Antibody mutations at a Cytophagales thioredoxin domain-containing protein

The target is a thioredoxin domain-containing protein from Cytophagales, possibly a single domain of it: MQNRVLYFTSPGCSVCKVLKPKVKSLVEARYPNLEWREINIAEEREIAAQYSVFTVPVLIIELEGKEYVRLIRAFSLDEVQEKTDRIYSLLFEN

The starting antibody Fv, with heavy and light chains each numbered sequentially: VH: QVQLVESGGGLVKPGGSLRLSCAASGFNFRKSDLTWIRQAPGQGLEWVSYITYNGNKKYYADSVKGRFTISRDNAKNSLFLQMNSLRVEDTAVYYCARVRYRGSLAVWGQGTTVTVSS VL: DIQMTQSPSSLSASVGDRVTITCRASQSIYKYLNWYQQKPGKAPKLLIYAASKLQSGVPSRFSGSGSGTDFTLTISSLQPEDFATYYCQQNDNPSQITFGQGTRLEIK

Folding the sequences together gives this model.
Amino acid sequence: MQNRVLYFTSPGCSVCKVLKPKVKSLVEARYPNLEWREINIAEEREIAAQYSVFTVPVLIIELEGKEYVRLIRAFSLDEVQEKTDRIYSLLFEN
Amino acid sequence: QVQLVESGGGLVKPGGSLRLSCAASGFNFRKSDLTWIRQAPGQGLEWVSYITYNGNKKYYADSVKGRFTISRDNAKNSLFLQMNSLRVEDTAVYYCARVRYRGSLAVWGQGTTVTVSS
Amino acid sequence: DIQMTQSPSSLSASVGDRVTITCRASQSIYKYLNWYQQKPGKAPKLLIYAASKLQSGVPSRFSGSGSGTDFTLTISSLQPEDFATYYCQQNDNPSQITFGQGTRLEIK
Repeated sequence: MQNRVLYFTSPGCSVCKVLKPKVKSLVEARYPNLEWREINIAEEREIAAQYSVFTVPVLIIELEGKEYVRLIRAFSLDEVQEKTDRIYSLLFEN
Repeated sequence: QVQLVESGGGLVKPGGSLRLSCAASGFNFRKSDLTWIRQAPGQGLEWVSYITYNGNKKYYADSVKGRFTISRDNAKNSLFLQMNSLRVEDTAVYYCARVRYRGSLAVWGQGTTVTVSS
Repeated sequence: DIQMTQSPSSLSASVGDRVTITCRASQSIYKYLNWYQQKPGKAPKLLIYAASKLQSGVPSRFSGSGSGTDFTLTISSLQPEDFATYYCQQNDNPSQITFGQGTRLEIK
């Protein structure tokens, strides 16, 4: 059971390229308990299908294996931060 | 009741080593991030080191990087700070603290005193 | 490095006064700012987290405000037990946790 951020991308996605370093920096700086994993949907087709990800970018946040956040295509750093902030506190309630 | 108790402080000469311990009780230690904070005599608070709940990520203040090592033993509900190459300016009361919501330090130990002197 | 500057460094006030202590970050830390009270010989006590949220058990005369770079701790009506040193602390990320230098609040 892992606490992680899954970032789905592909080689032809210029939006993904611009957004990735910003989102990754945000996650690594402010959410140390979430492990970053990048998934190229062209290369990891089974994982993309498993998560029902058929377009990019997609950002999914799992806490202890359960999906809490799914952001598809048009999302901002502010939205990532807002959604992550709302669920991140659950890791500190035990 | 939630409690943190530091131990292992003492008098040590410059260049020496010391290992601090922090024993935790009353909360889910293995799901809690932890930190060390120090306070030199008559001075303010200074962050020293931070460790995630699973020990996968460790962070250090520049002033101690390369000399101090944070670690944890989740089976024993214990946090440690190995301090090597000690300097006079490391003289302080050392606190462990439990990190709550995004880095607020809601639970502190009583502190243990480290004195580095010739 | 994110530097936290508190103002004033010390002040004297009377019971019943309204007291304001400020904290300025050298760069934006959004709302990741905490306030602590420390009495001599004791560990610090958390008062305010996330800039404005009151910690459980802390009297309602304490309040926090601000975001970005400028933050304020306010005590609306000072009580005898409030004479202490106050610290702000940021945690924008764990590798850059910093405290303000402290504000000593003394009885006048």

Every structure and binding effect described here is predicted by computation, not measured.

1. Q: Light Tyr32, in CDR-L1, lies against Arg30 and hydrogen-bonds to Asp85, both on target helices. What does Tyr32→Trp do?
A: Predicted affinity falls, and the starting design remains the reference. The mutant cannot be placed reliably on the target. Tryptophan may be too bulky for this spot.

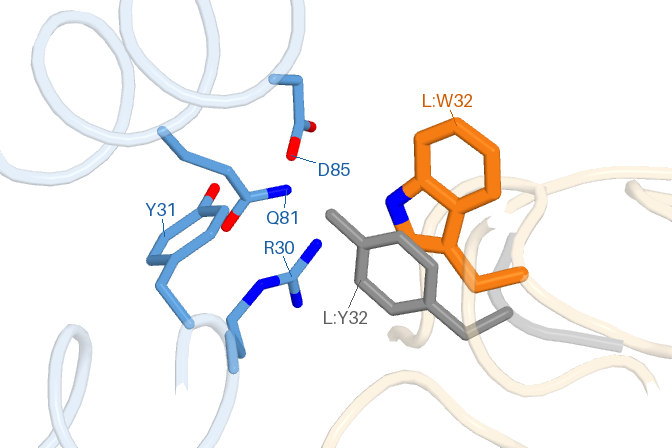
Light Tyr32→Trp near target Arg30, Tyr31, Gln81 and Asp85, with the old side chain gray, the new one orange and the target's residues blue. Throughout, dashed lines are the polar contacts of just the one model drawn; the text goes by what most predictions agree on, which may be fewer bonds.

2. Q: Heavy Asp33, in CDR-H1, hydrogen-bonds to Asn33 in a target loop. Light Asp92, in CDR-L3, forms a salt bridge with target Arg30. What follows from heavy Asp33→Asn with light Asp92→Trp?
A: Predicted affinity is much higher, and this mutant becomes the reference. Heavy Asn33 keeps the hydrogen bond and light Trp92 rests against target Arg30, although heavy Arg102 loses contacts with target Arg30's backbone and Tyr31. A neutral amide is cheaper to bury than a carboxylate, and an indole can cover an arginine's long side chain. Either could explain the gain.

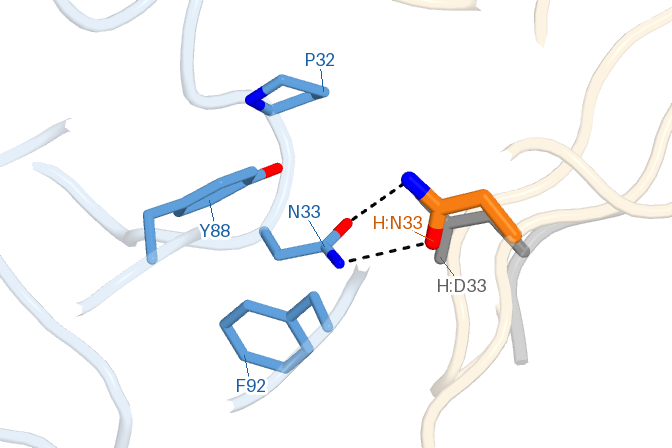
Heavy Asp33→Asn beside target Pro32, Asn33, Tyr88 and Phe92.

3. Q: Heavy Arg30, in CDR-H1, has no lasting target contact, and heavy Arg100, in CDR-H3, only grazes target Glu93. Light Tyr32 now touches and hydrogen-bonds to target Arg30. How do heavy Arg30→Ser, heavy Arg100→Gly and light Tyr32→Phe fare together?
A: Predicted affinity rises, and all three pass into the reference. Light Phe32 still lies against target Arg30, heavy Ser30 and Gly100 contribute little direct contact, and heavy Lys31 gains contact with target Phe92. The tyrosine hydroxyl seems dispensable, but the credit cannot be divided.

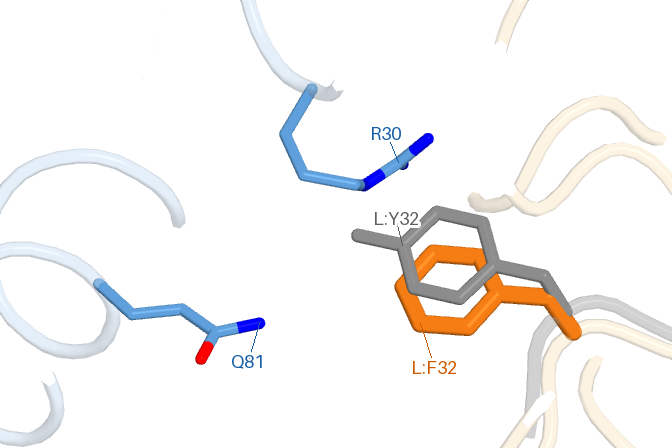
Light Tyr32→Phe with target Arg30 and Gln81.

4. Q: Heavy Tyr53, in CDR-H2, hydrogen-bonds to Asn3 on a target strand and sits against target Asn33 and Phe92. Light Trp92 covers target Arg30. What happens with heavy Tyr53→Ile and light Trp92→Asp?
A: The pair is predicted to destabilize the complex greatly and is dropped. Heavy Ile53 still touches target Asn33 and Phe92 but cannot hydrogen-bond to Asn3. Light Asp92 merely brushes target Ala29, without restoring its salt bridge, and light Asn93 loses contact with that alanine. Both missing rings may matter.

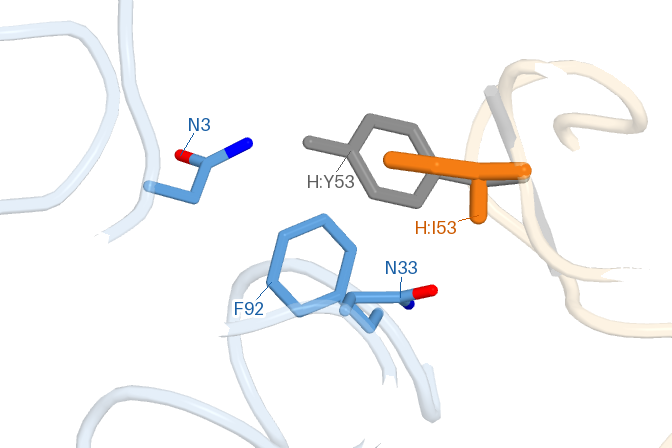
Heavy Tyr53→Ile among target Asn3, Asn33 and Phe92.

5. Q: Heavy Tyr53→Phe removes just the hydroxyl from the residue that meets target Asn3, Asn33 and Phe92. What is the effect?
A: Predicted affinity is lower, so tyrosine stays. The ring keeps its contacts with target Asn33 and Phe92, but the hydrogen bond to Asn3 disappears. That bond probably accounts for the loss, which a new one from heavy Lys57 to target Leu34's backbone does not offset.

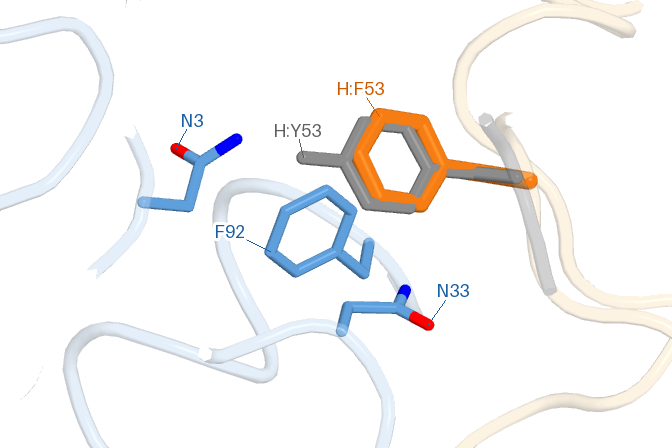
Heavy Tyr53→Phe with target Asn3, Asn33 and Phe92.

6. Q: Heavy Tyr53→His puts a smaller, polar ring at the same site by target Asn3, Asn33 and Phe92. How does it fare?
A: It is predicted to be very harmful, and the reference stands. No dependable binding arrangement emerges. Histidine can hydrogen-bond, but it likely lacks tyrosine's reach toward target Asn3 and offers less nonpolar surface to Phe92.

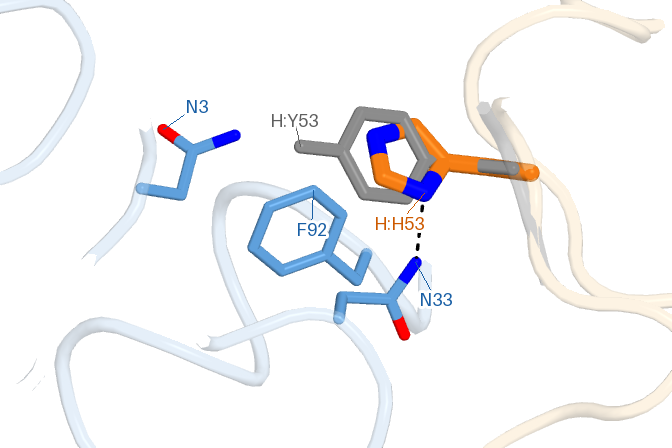
Heavy Tyr53→His with target Asn3, Asn33 and Phe92.

7. Q: Heavy Tyr101, in CDR-H3, leans on Ser89 in a target helix, and light Phe32 leans on target Arg30. What comes of heavy Tyr101→Phe with light Phe32→Val?
A: Predicted affinity falls, and neither mutation is kept. Heavy Phe101 retains its contact, but light Val32 hardly reaches target Arg30. Heavy Lys31 also loses target Phe92, and light Asn93 loses target Ala29. Valine may be too short, though the missing heavy-chain hydroxyl could contribute.

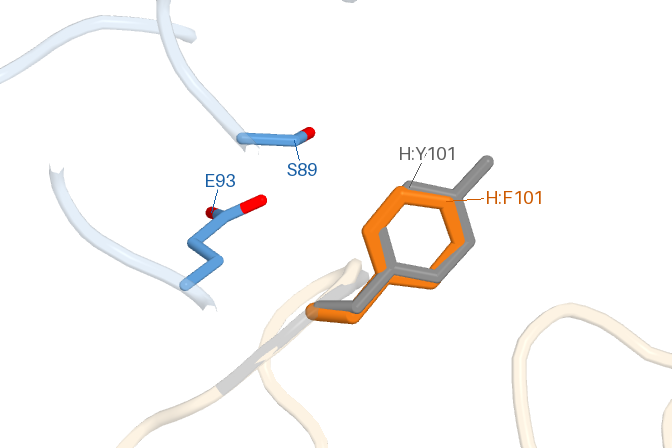
Heavy Tyr101→Phe next to target Ser89 and Glu93.

8. Q: Heavy Asn33 hydrogen-bonds to the target's own Asn33. What does heavy Asn33→Trp do?
A: Predicted affinity falls steeply, so asparagine stays. The model finds no trustworthy placement for this mutant. A site that accommodates aspartate and asparagine probably needs a small polar group and has little room for an indole.

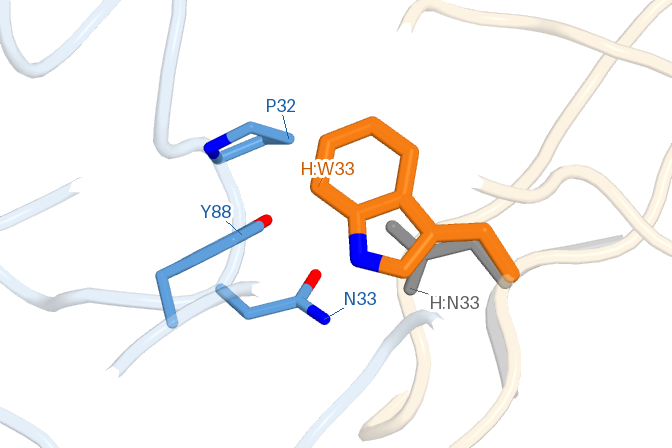
Heavy Asn33→Trp, laid onto the earlier design's pose, with target Pro32, Asn33 and Tyr88.

9. Q: Heavy Ser104, in CDR-H3, makes no persistent contact with the target. What is the result of Ser104→Pro?
A: The mutation is predicted to stabilize the complex and joins the reference. Proline makes no steady contact either, but heavy Tyr101 now also meets target Phe92 and Glu93, and heavy Lys57 gains a hydrogen bond to target Leu34's backbone. Heavy Arg102 no longer sits close to the like charge of target Arg30, while heavy Lys31 gives up target Leu91 and a salt bridge with target Glu64. Proline restricts the backbone and may hold the loop in a more suitable shape.

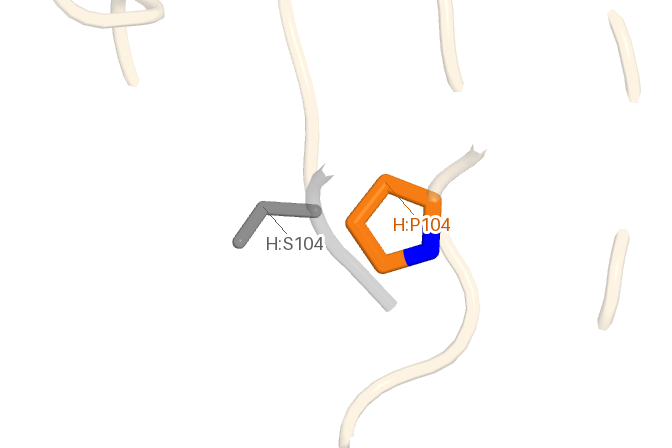
Heavy Ser104→Pro, with no target residue near enough to be drawn.

10. Q: Light Asn91, in CDR-L3, hydrogen-bonds through its backbone to target Arg30. How does Asn91→Gly fare?
A: Predicted affinity is much lower, and asparagine is retained. The backbone bond survives, but heavy Tyr101 loses target Phe92 and light Trp92 loses target Ala29. Heavy Arg102 loses its backbone bond to target Arg30, and their positive charges draw close again. Heavy Lys31 regains target Glu64 and heavy Lys57 touches target Pro32, evidently without compensating. Glycine may loosen a loop that positions its neighbors.

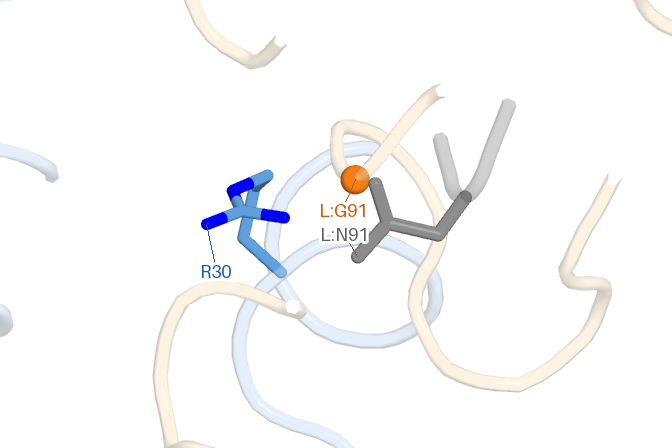
Light Asn91→Gly beside target Arg30.

11. Q: Heavy Tyr53 meets target Asn3, Asn33 and Phe92, while heavy Tyr101 spans target Ser89, Phe92 and Glu93. What follows from Tyr53→Ala with Tyr101→Leu?
A: The pair is predicted to destabilize the complex severely, leaving the reference unchanged. The mutant's position on the target is uncertain. Removing both rings from around target Phe92 is a plausible cause, but their shares are unknown.

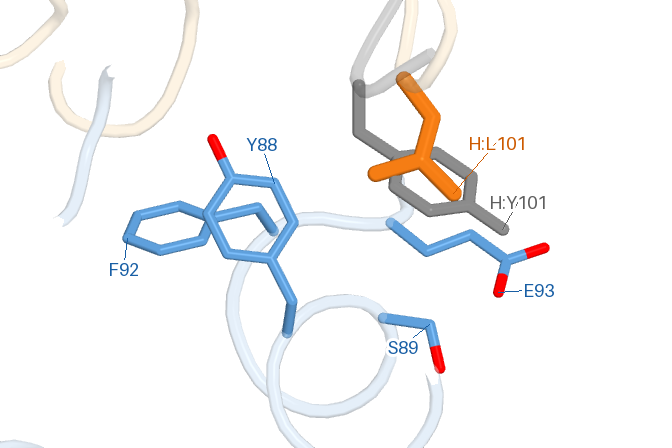
Heavy Tyr101→Leu, laid onto the earlier design's pose, with target Tyr88, Ser89, Phe92 and Glu93.

12. Q: Heavy Asn33 hydrogen-bonds to target Asn33, and heavy Thr52, in CDR-H2, touches the neighboring target Pro32. What do heavy Asn33→Leu and Thr52→Ser do?
A: Predicted affinity drops sharply, and both are discarded. No reliable complex is obtained. Leucine is close to asparagine in size but its side chain cannot hydrogen-bond, and serine lacks threonine's methyl group. Either may weaken the hold on this loop.

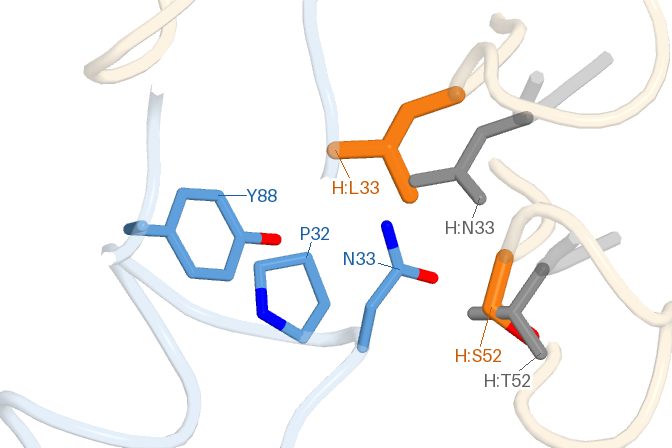
Heavy Asn33→Leu and Thr52→Ser near target Pro32, Asn33 and Tyr88.

13. Q: Heavy Lys57, in CDR-H2, hydrogen-bonds to the backbone of target Pro32 and Leu34. Heavy Asn33 bonds to target Asn33, and heavy Tyr101 covers target Ser89, Phe92 and Glu93. What about heavy Asn33→Trp, Lys57→Ile and Tyr101→Arg together?
A: The combination is predicted to be very harmful and is set aside. Its binding geometry is unresolved. Tryptophan alone was already costly in mutant 8, so little can be learned about the other two, although isoleucine cannot replace lysine's hydrogen bonds.

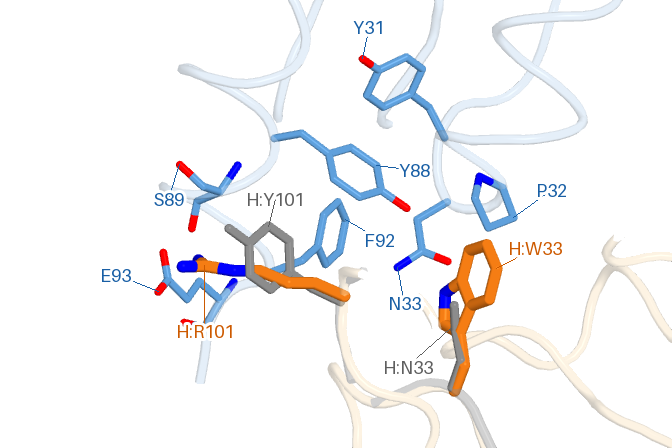
Heavy Tyr101→Arg and Asn33→Trp, laid onto the earlier design's pose, with target Tyr31, Pro32, Asn33, Tyr88, Ser89, Phe92 and Glu93.

14. Q: Heavy Tyr50, in CDR-H2, skims target Pro32. Heavy Lys57 hydrogen-bonds to the backbone of target Pro32 and Leu34, and heavy Arg98, in CDR-H3, to that of target Asn94. How do Tyr50→Ser, Lys57→Pro and Arg98→His fare?
A: Predicted affinity is far lower, and none is carried forward. The mutant has no well-defined placement. Losing the long hydrogen-bond donors could be responsible, as could distortion of CDR-H2 by proline.

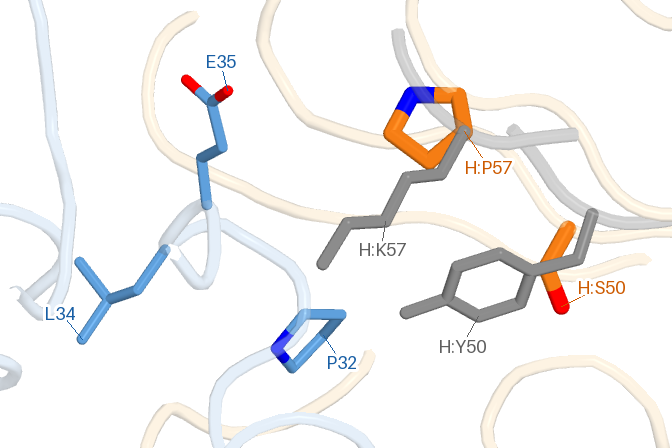
Heavy Lys57→Pro and Tyr50→Ser near target Pro32, Leu34 and Glu35.

15. Q: Heavy Tyr101 lies across target Ser89, Phe92 and Glu93. What does Tyr101→Asp do alone?
A: Predicted affinity falls, so the reference keeps tyrosine. Aspartate touches and hydrogen-bonds to target Ser89, and heavy Lys31 recovers its salt bridge with target Glu64, but position 101 no longer reaches target Phe92 or Glu93. Broad ring contact appears to be worth more than the added polar bonds, and a negative charge near Glu93 may be unwelcome.

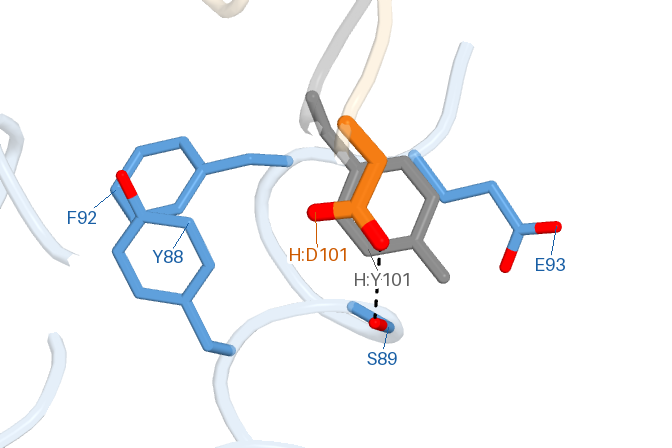
Heavy Tyr101→Asp with target Tyr88, Ser89, Phe92 and Glu93.

16. Q: Light Asn93, in CDR-L3, touches target Ala29, and heavy Tyr53 meets target Asn3, Asn33 and Phe92. What results from heavy Tyr53→Thr with light Asn93→Trp?
A: A large loss of affinity is predicted, and the reference holds. The model cannot settle on a bound arrangement. Threonine's hydroxyl is probably too near the backbone to substitute for tyrosine's, and the tryptophan's effect is not isolated.

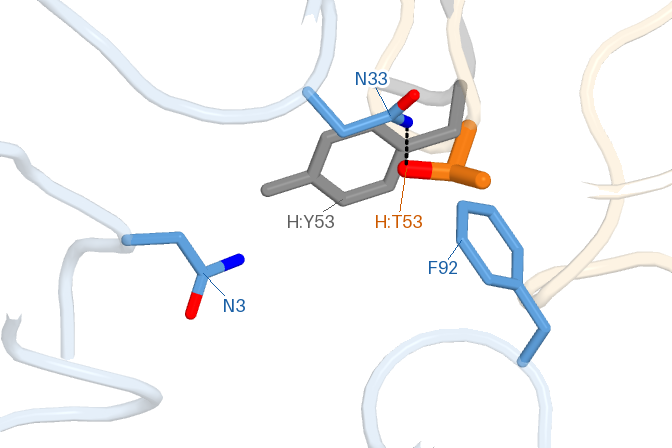
Heavy Tyr53→Thr with target Asn3, Asn33 and Phe92.

17. Q: Heavy Arg102, in CDR-H3, lies against target Asp85, forms a salt bridge with it, and bonds through its backbone to target Arg30. Heavy Tyr53 and Tyr101 both touch target Phe92. What do Tyr53→Leu, Tyr101→Arg and Arg102→Val do?
A: They are predicted to destabilize the complex greatly, and none is adopted. The resulting interface is too uncertain to read. Both rings and the charge that pairs with target Asp85 go at once, so any of them may contribute.

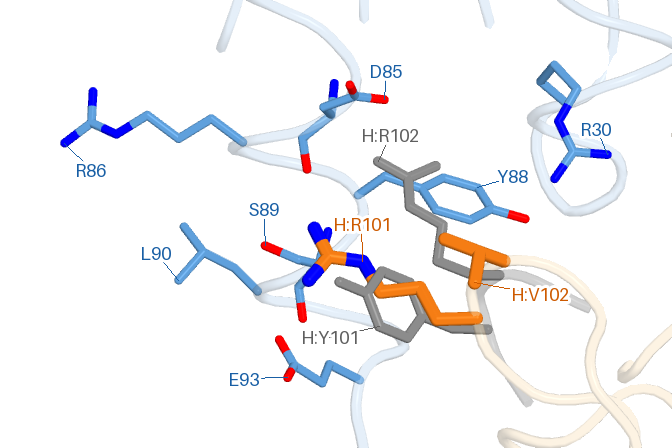
Heavy Tyr101→Arg and Arg102→Val, laid onto the earlier design's pose, with target Arg30, Asp85, Arg86, Tyr88, Ser89, Leu90 and Glu93.

18. Q: Heavy Asn54, in CDR-H2, grazes target Glu35. Heavy Tyr101 covers target Ser89, Phe92 and Glu93, and light Pro94, in CDR-L3, nestles against target Ala29 and Pro32. How do heavy Asn54→Val, heavy Tyr101→Phe and light Pro94→Leu fare?
A: Predicted affinity falls a long way, and the reference is unchanged. With no credible placement, contacts cannot explain the result. Heavy Phe101 accompanied a smaller loss in mutant 7, which hints at a cost from one of the other mutations, perhaps the removal of proline's rigidity.

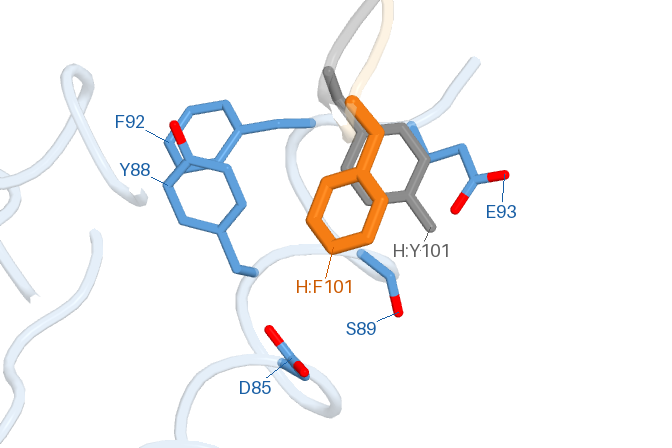
Heavy Tyr101→Phe with target Asp85, Tyr88, Ser89, Phe92 and Glu93.

The best design is mutant 9, with a confidently modelled interface and much higher predicted affinity than the start. It carries heavy Arg30→Ser, Asp33→Asn, Arg100→Gly and Ser104→Pro, and light Tyr32→Phe and Asp92→Trp.

Its sequence is: VH: QVQLVESGGGLVKPGGSLRLSCAASGFNFSKSNLTWIRQAPGQGLEWVSYITYNGNKKYYADSVKGRFTISRDNAKNSLFLQMNSLRVEDTAVYYCARVGYRGPLAVWGQGTTVTVSS VL: DIQMTQSPSSLSASVGDRVTITCRASQSIYKFLNWYQQKPGKAPKLLIYAASKLQSGVPSRFSGSGSGTDFTLTISSLQPEDFATYYCQQNWNPSQITFGQGTRLEIK

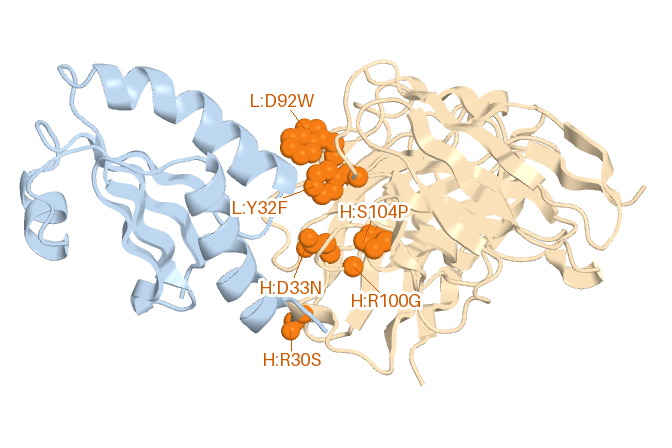
The whole final complex, with the target pale blue, the antibody pale orange and the side chains that differ from the start as orange spheres.

For this target, the predictions favor tyrosines on both heavy 53 and heavy 101, each touching target Phe92. The first also hydrogen-bonds to target Asn3, and the second extends over target Ser89 and Glu93. The target's Pro32–Leu34 loop suits a small polar residue at heavy 33, with asparagine in the best design. Around target Ala29 and Arg30, the predictions favor light Phe32 and Trp92, although neither was tested alone, supported by light Asn91. Proline at heavy 104 is predicted to help indirectly.

The best model also uses heavy Arg102 for target Asp85, heavy Lys57 and Arg98 for exposed target backbone, heavy Thr52 for target Pro32, and light Asn93 and Pro94 near target Ala29. These were changed only in combinations, so their individual worth is uncertain.

The predictions argue against replacing either heavy-chain tyrosine at 53 or 101, placing bulky or nonpolar residues at heavy 33, enlarging light 32 to tryptophan, and introducing glycine at light 91.